# Editing a nanobody against a Sphingomonas PqqD family protein

A tyrosine on one strand of the target is touched by all three binding loops (CDR1, CDR2 and CDR3) of the starting nanobody. That target is a PqqD family protein from an unclassified Sphingomonas.

Target sequence: MTITDDMMISQTGNALSTEIDGEAVLIGLETGRYFGLDSIGTEIWRRIEQPCRLDRLCTDLAEAFEGDPAMITAETRAFLALLVERDLARAA

Starting binder: QVQLQESGGGLVAAGGSLRLSCAASGNVPKGYIMGWYRQAPGKERELVASIIIEDFEAYADSVKGRFTISRDNAKNTVYLAMASLKPEDTAVYYCAAHELERGGDGPVFLDGDQYWGQGTQVTVSS

This is the structural model for those sequences.
Amino acid sequence: MTITDDMMISQTGNALSTEIDGEAVLIGLETGRYFGLDSIGTEIWRRIEQPCRLDRLCTDLAEAFEGDPAMITAETRAFLALLVERDLARAA
Amino acid sequence: QVQLQESGGGLVAAGGSLRLSCAASGNVPKGYIMGWYRQAPGKERELVASIIIEDFEAYADSVKGRFTISRDNAKNTVYLAMASLKPEDTAVYYCAAHELERGGDGPVFLDGDQYWGQGTQVTVSS
Repeated sequence: MTITDDMMISQTGNALSTEIDGEAVLIGLETGRYFGLDSIGTEIWRRIEQPCRLDRLCTDLAEAFEGDPAMITAETRAFLALLVERDLARAA
Repeated sequence: QVQLQESGGGLVAAGGSLRLSCAASGNVPKGYIMGWYRQAPGKERELVASIIIEDFEAYADSVKGRFTISRDNAKNTVYLAMASLKPEDTAVYYCAAHELERGGDGPVFLDGDQYWGQGTQVTVSS
């Protein structure tokens, strides 16, 4: 699935989540599979609780975290693609 | 190697109760998550209940209010208390343990390892 800058990204509601020491653990309700996120992944997860444009999300993360904005954007896009693949997020 | 052994299954009348146990032995991974799954004939295995750490519990909608998952960490054992059983609860019940990697560089999306027991049959008669 290709995710474009103008798409809205949000959680599907197909998983329950909890945080352990600031890092999310997700359980996919239909698949019964568990997923762990690191602190950065957890921050992205929180930010898509409500729909958010991909380009705005990447811009906001590049401002919030130290590092190369192009790298942050690429890593964020790759992570979101995995979430969409696993039916944990949607892009519309 | 982690080995999981379920027990407590059997034949029970509708409306009855059972308590399943799942004992973990061997090199039990730290930080693992325990869950109960079931598989009825001709159906795919489905999640029934899960417990993360000590007290975050998740349940399938079909068992909410009737089933309770719990854990005794000193014994490396998880339990499934089943009440108000229905014929549609008939299945082989499997215990699973999931090792979940936490912490790492950058945004990470990880599956943990999964370990499965051999299953215990629960049969609910009408």

The tyrosine is target Tyr34. Nearby, CDR2 covers the target strand around Thr18, while CDR3 reaches the target helix bearing Phe79 and Arg86. All structures and binding effects here are computed, and only experiments could confirm them. Each mutant is made from the template, meaning the best design so far, and edits always refer to the binder.

## p.Phe56Ile

Is p.Phe56Ile a good idea or a bad idea for binding?

A bad idea; predicted binding drops. In CDR2, Phe56 rests against target Ser17 and Thr18, and with isoleucine the binder cannot be placed reliably. A flat ring may suit this strand better than a branched chain.

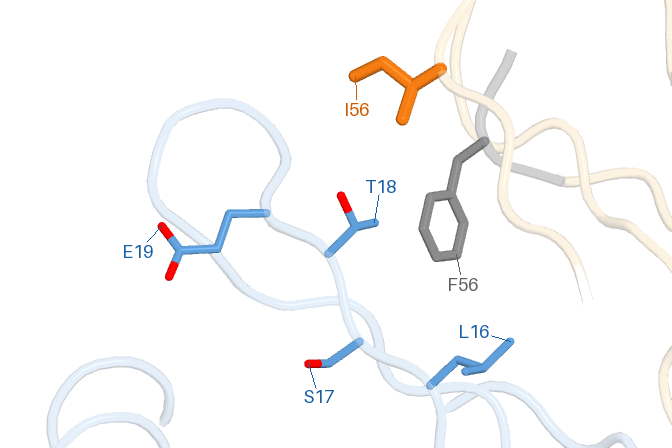
The p.Phe56Ile edit, with the old side chain gray, the new one orange, and target Leu16, Ser17, Thr18 and Glu19 blue. Here and below, any dashes link polar atoms that lie close in one sampled model; the text counts only contacts that most of the models share.

## p.Leu110Asp

Does p.Leu110Asp weaken binding?

No, it is predicted to strengthen it. Leu110 in CDR3 makes a backbone hydrogen bond with target Gly36, whereas aspartate touches target Phe35 and forms a salt bridge with target Arg86. The loop also resettles: binder Phe109 takes over the Gly36 bond, Val108 meets target Phe35 and Leu37, and Pro107 leaves target Ile40 and Ile44 while gaining a backbone contact with target Asp38. Both the charge pair and the new alignment may help. This mutant becomes the template.

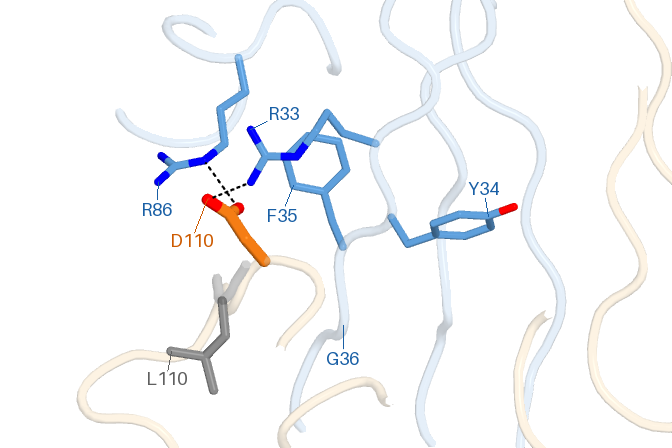
The p.Leu110Asp edit with target Arg33, Phe35, Gly36 and Arg86.

## p.Phe109Trp

Is it true, as a colleague thinks, that p.Phe109Trp binds more poorly than the template?

Yes, the prediction agrees with your colleague. Tryptophan keeps this CDR3 position's backbone bond to target Gly36 but loses touch with target Leu37, and binder Val108 parts from target Phe35. The larger ring may fit this version of the loop less well.

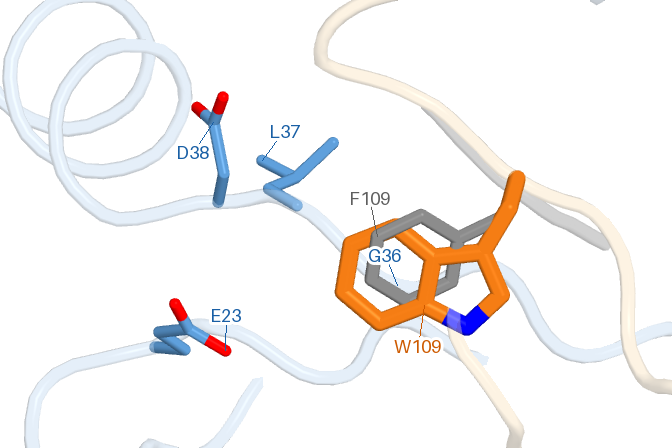
The p.Phe109Trp edit beside target Gly36, Leu37 and Asp38.

## p.Glu54Asn/p.Pro107Arg/p.Phe109Trp/p.Gly112Asp

Does p.Glu54Asn/p.Pro107Arg/p.Phe109Trp/p.Gly112Asp make this a better binder?

Yes, as modelled, it does. In CDR2, where Glu54 has no lasting contact, asparagine hydrogen-bonds to target Thr18 and touches Ile20. In CDR3, Arg107 keeps proline's contacts with target Asp38 and Phe79, reaches Ile40, and adds salt bridges to the acidic Asp38 and Glu75. Binder Trp109 extends phenylalanine's coverage of target Gly36 and Leu37 to Asp38, while position 112 has no stable partner before or after.

The salt bridges are a plausible source of the gain, but no edit can be credited alone. All four enter the template.

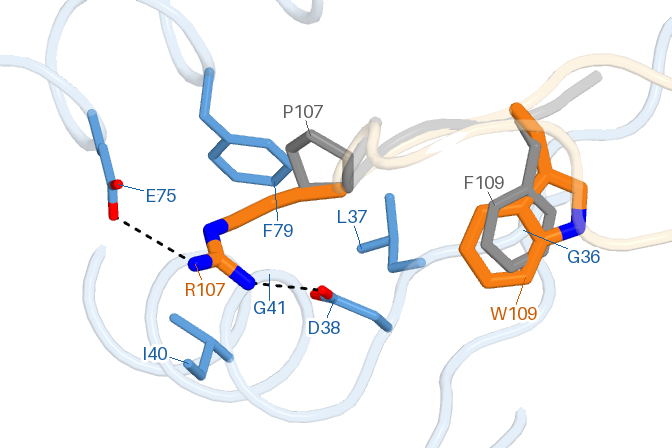
The p.Pro107Arg/p.Phe109Trp edits with target Leu37, Asp38, Ile40, Glu75 and Phe79.

## p.Ile33Arg

What does p.Ile33Arg give: tighter, looser or the same binding?

Far looser, by prediction. Ile33 in CDR1 leans on target Tyr34, and the arginine mutant yields no dependable complex. A long, charged chain is probably a poor substitute for compact hydrocarbon against that ring.

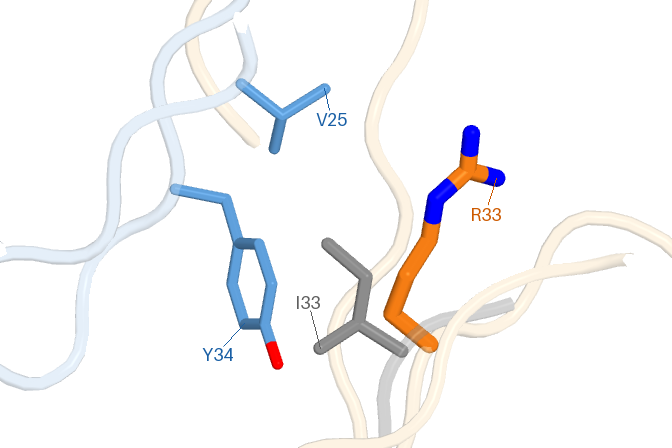
The p.Ile33Arg edit near target Val25 and Tyr34.

## p.Gly35Ala

What is the verdict on p.Gly35Ala?

Neutral for computed binding. Glycine and alanine at this CDR1 position both just graze target Tyr34, although binder Phe56 loses contact with target Ser17. The added methyl seems to fit without contributing, and the template keeps glycine.

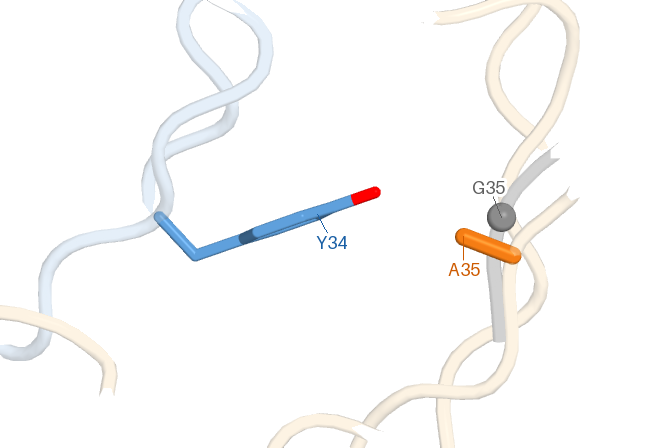
The p.Gly35Ala edit beside target Tyr34.

## p.Phe56Arg

How about p.Phe56Arg: good idea or bad?

Bad; predicted binding falls sharply. In this template, binder Phe56 spans target Leu16, Ser17, Thr18 and Ile27. Arginine leaves the binding geometry uncertain, perhaps because its charge is ill suited to a partly hydrophobic patch.

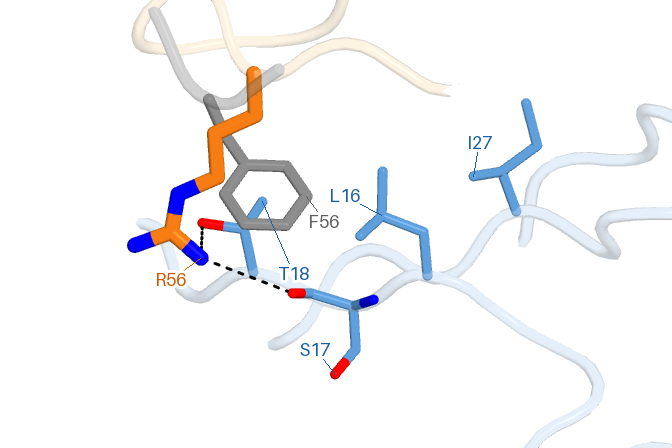
The p.Phe56Arg edit with target Leu16, Ser17, Thr18 and Ile27.

## p.Gly35Arg/p.Ala58Arg/p.Arg107Trp/p.Asp111Tyr

Does p.Gly35Arg/p.Ala58Arg/p.Arg107Trp/p.Asp111Tyr weaken binding?

Yes, it is expected to weaken it greatly. In the template, Gly35 skims target Tyr34 and CDR2's Ala58 touches target Ile27. Binder Arg107 pairs with target Asp38 and Glu75, and binder Asp111 with target Arg33. The mutant enlarges both small residues and removes the charges behind those pairs. No trustworthy structure emerges, and the blame cannot be divided among the edits.

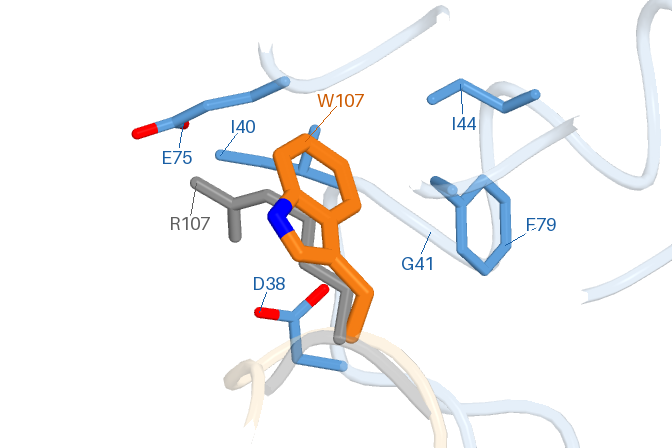
The p.Arg107Trp edit with target Asp38, Ile40, Glu75 and Phe79.

## p.Ile53Ser

A colleague suspects that p.Ile53Ser binds less well than the template. Is that so?

Yes, modelled binding is weaker. Ile53 in CDR2 only brushes target Ile20, and serine has no persistent contact. Its neighbours change more: binder Asn54 loses target Thr18 and Ile20, and Phe56 loses target Ile27, though binder Leu47 and Ile52 gain contacts. Isoleucine may help hold the loop in shape.

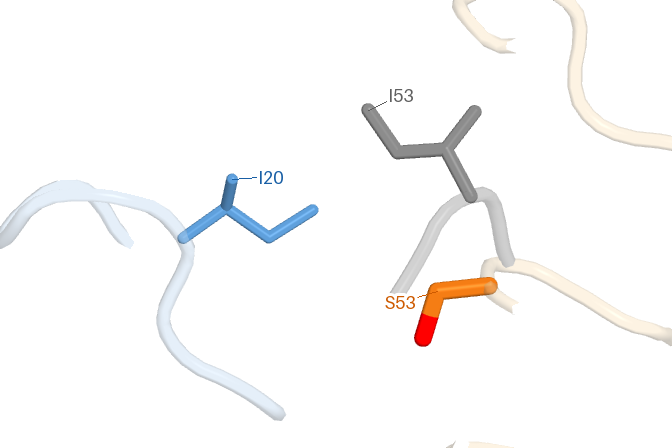
The p.Ile53Ser edit near target Ile20.

## p.Ser50Arg

Does p.Ser50Arg make the nanobody a better binder?

No, a much worse one, according to the prediction. Ser50 in CDR2 sits against target Tyr34 and hydrogen-bonds to it. With arginine no convincing bound arrangement appears, which suggests there is too little room beside the ring.

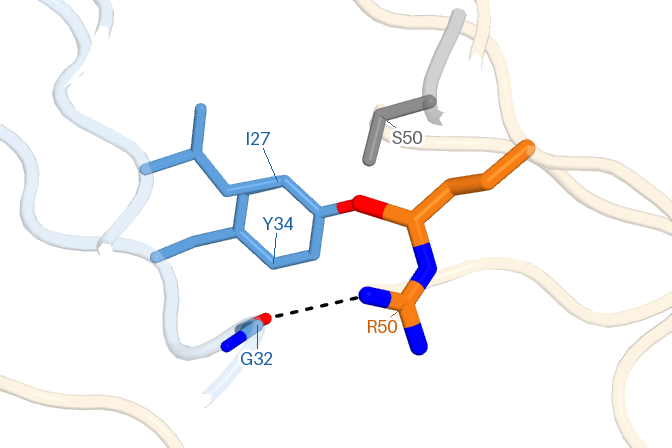
The p.Ser50Arg edit with target Ile27, Gly32 and Tyr34.

## p.Arg107Leu

Is binding tighter, looser or the same with p.Arg107Leu?

Looser, as computed. Leucine finds hydrophobic company in target Phe79 and Leu82, but gives up arginine's salt bridges to target Asp38 and Glu75 and the backbone bond to Asp38. Binder Asp110 also loses its bridge to target Arg86. This single edit supports the idea that a positive charge suits this part of CDR3.

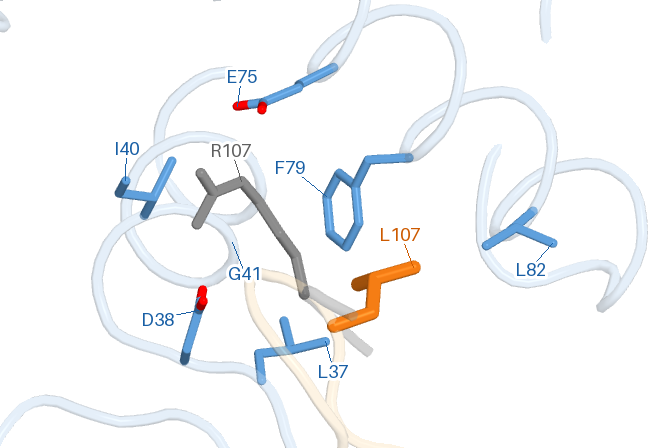
The p.Arg107Leu edit with target Asp38, Glu75, Phe79 and Leu82.

## p.Phe56Ile on the current template

And the verdict on p.Phe56Ile in this template?

Strongly detrimental to predicted binding. The binder's ring here covers target Leu16 and Ile27 as well as Ser17 and Thr18, and isoleucine again gives no reliable placement. Being hydrophobic is apparently not enough.

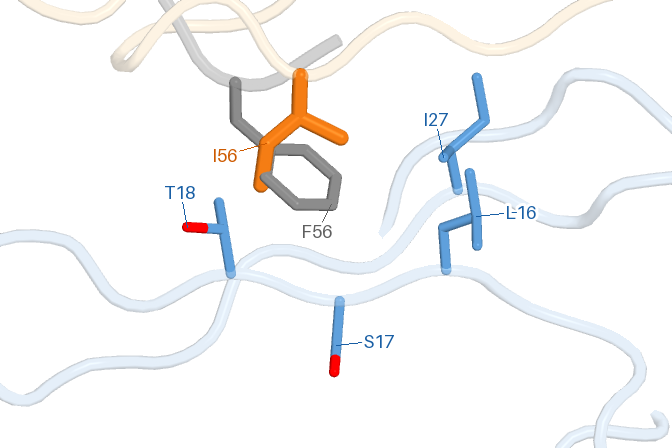
The p.Phe56Ile edit beside target Leu16, Ser17, Thr18 and Ile27.

## p.Phe56Met

Would p.Phe56Met be a good idea or a bad one?

A bad one; computed affinity drops steeply. Of phenylalanine's partners, methionine retains only target Thr18. Binder Ile52 also loses target Ile27, which Leu47 picks up, and binder Asn54 lets go of target Thr18 and Ile20. The rigid ring may seat CDR2 in a way that a flexible chain cannot.

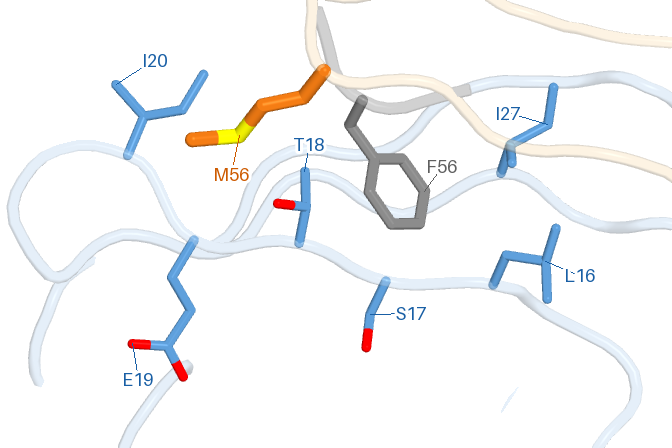
The p.Phe56Met edit with target Leu16, Thr18, Ile20 and Ile27.

## p.Asp111Ile

Does p.Asp111Ile weaken binding?

No, predicted binding becomes much stronger. Asp111 in CDR3 forms a salt bridge with target Arg33 and both touches and hydrogen-bonds to target Tyr34. Isoleucine sacrifices the side chain's polar bonds, keeps the backbone pairing with Tyr34, and lies against both that residue and target Phe35. Covering this aromatic stretch seems to be worth more than the charge pair. This mutant becomes the template.

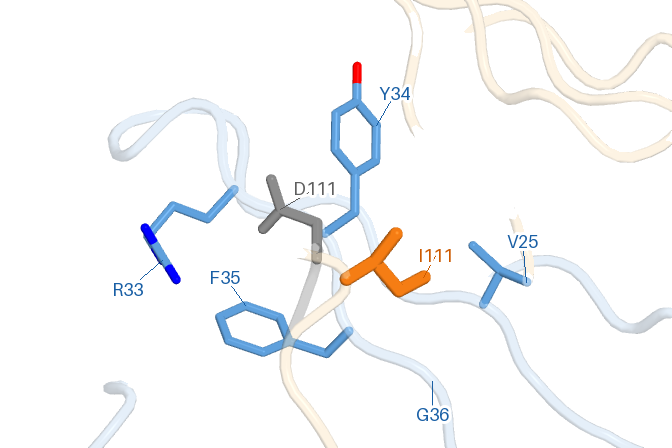
The p.Asp111Ile edit with target Arg33, Tyr34 and Phe35.

## p.Ser50Gly

Is a colleague correct that p.Ser50Gly binds more poorly than the template?

No, modelled binding is comparable. Glycine loses serine's hydrogen bond to target Tyr34 and scarcely reaches it, while binder Ile52 gains contact with target Val25. The bond appears dispensable, or its loss is offset. The template keeps serine.

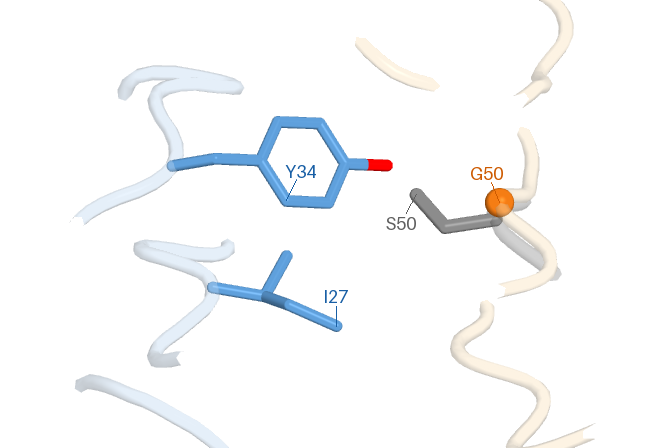
The p.Ser50Gly edit near target Ile27 and Tyr34.

## p.Arg102Lys

Does p.Arg102Lys make for a better binder?

No, it is predicted to be about the same. Arg102 in CDR3 forms a salt bridge with target Glu23, whereas lysine finds no regular partner. That bridge probably adds little, as is common where water competes for the charges. Arginine stays.

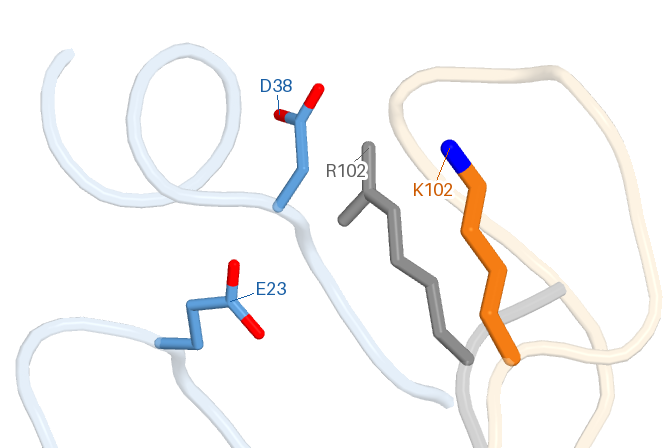
The p.Arg102Lys edit with target Glu23 and Asp38.

## p.Trp109Leu

Tighter, looser or the same with p.Trp109Leu?

Much looser, in the prediction. Leucine preserves the backbone bond to target Gly36 but loses tryptophan's packing along target Gly36, Leu37 and Asp38. Next door, binder Val108 trades target Leu83 for Phe35. A broad aromatic face likely covers this strand better, especially over a glycine, which has no side chain of its own.

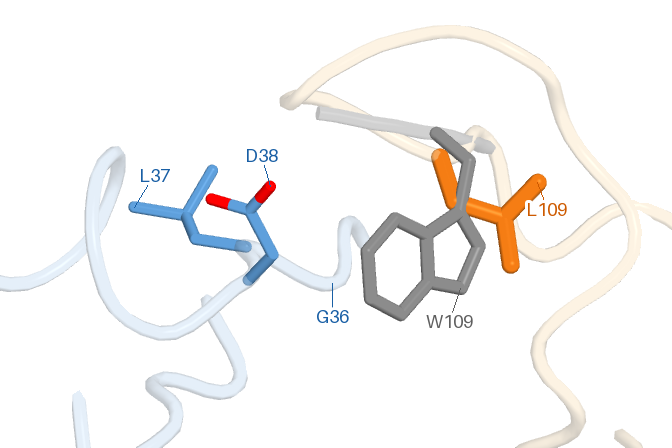
The p.Trp109Leu edit beside target Gly36, Leu37 and Asp38.

## p.Val108Ile

What is the verdict on p.Val108Ile?

Neutral for expected affinity. Val108 in CDR3 nestles among target Leu37, Phe79, Leu82 and Leu83. Isoleucine exchanges target Leu83 for Phe35 and keeps the rest, so this hydrophobic pocket seems to accept either. The template keeps valine.

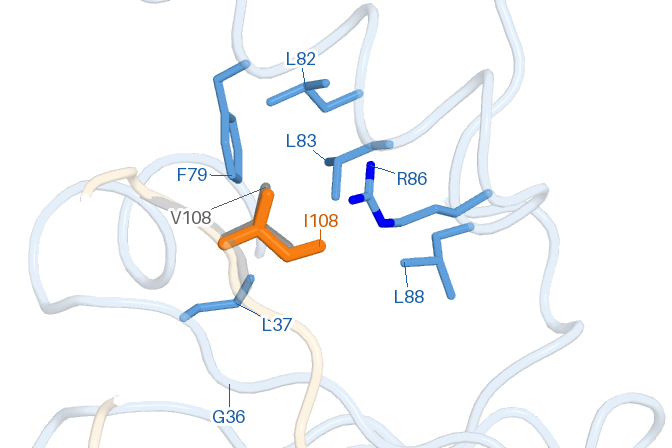
The p.Val108Ile edit among target Leu37, Phe79, Leu82 and Leu83.

## The best design and the target's preferences

The best design is the template reached with p.Asp111Ile. It carries p.Glu54Asn/p.Pro107Arg/p.Phe109Trp/p.Leu110Asp/p.Asp111Ile/p.Gly112Asp and is predicted to bind far better than the starting nanobody, with a confidently modelled interface. Target Arg33, no longer paired with binder position 111, forms salt bridges with binder Asp110 and Asp112.

Final binder: QVQLQESGGGLVAAGGSLRLSCAASGNVPKGYIMGWYRQAPGKERELVASIIINDFEAYADSVKGRFTISRDNAKNTVYLAMASLKPEDTAVYYCAAHELERGGDGRVWDIDDQYWGQGTQVTVSS

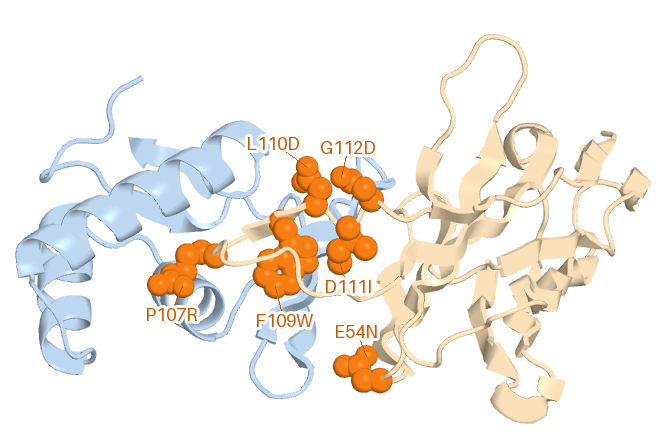
The whole final complex, with the target pale blue, the binder pale orange and the side chains that differ from the start as orange spheres.

The predictions favor a CDR3 that pairs its backbone with target Tyr34, Gly36 and Asp38 and matches each side chain to its surroundings. That means arginine at 107 for target Asp38 and Glu75, valine or isoleucine at 108 for the hydrophobic pocket, aspartate at 110 for target Arg86, and isoleucine at 111 against target Tyr34 and Phe35. Binder position 109 appears to need an aromatic ring, although tryptophan alone fares worse than phenylalanine and enters the design only alongside other edits.

Elsewhere in the binder, they favor phenylalanine at 56 over every replacement tried, isoleucine at 33 and 53, and small residues at 35 and 50. The Ser50 hydrogen bond and the Arg102 salt bridge look optional. They argue against arginine at 33 or 50, next to target Tyr34, against leucine at 107, and against giving up the rings at binder positions 56 and 109.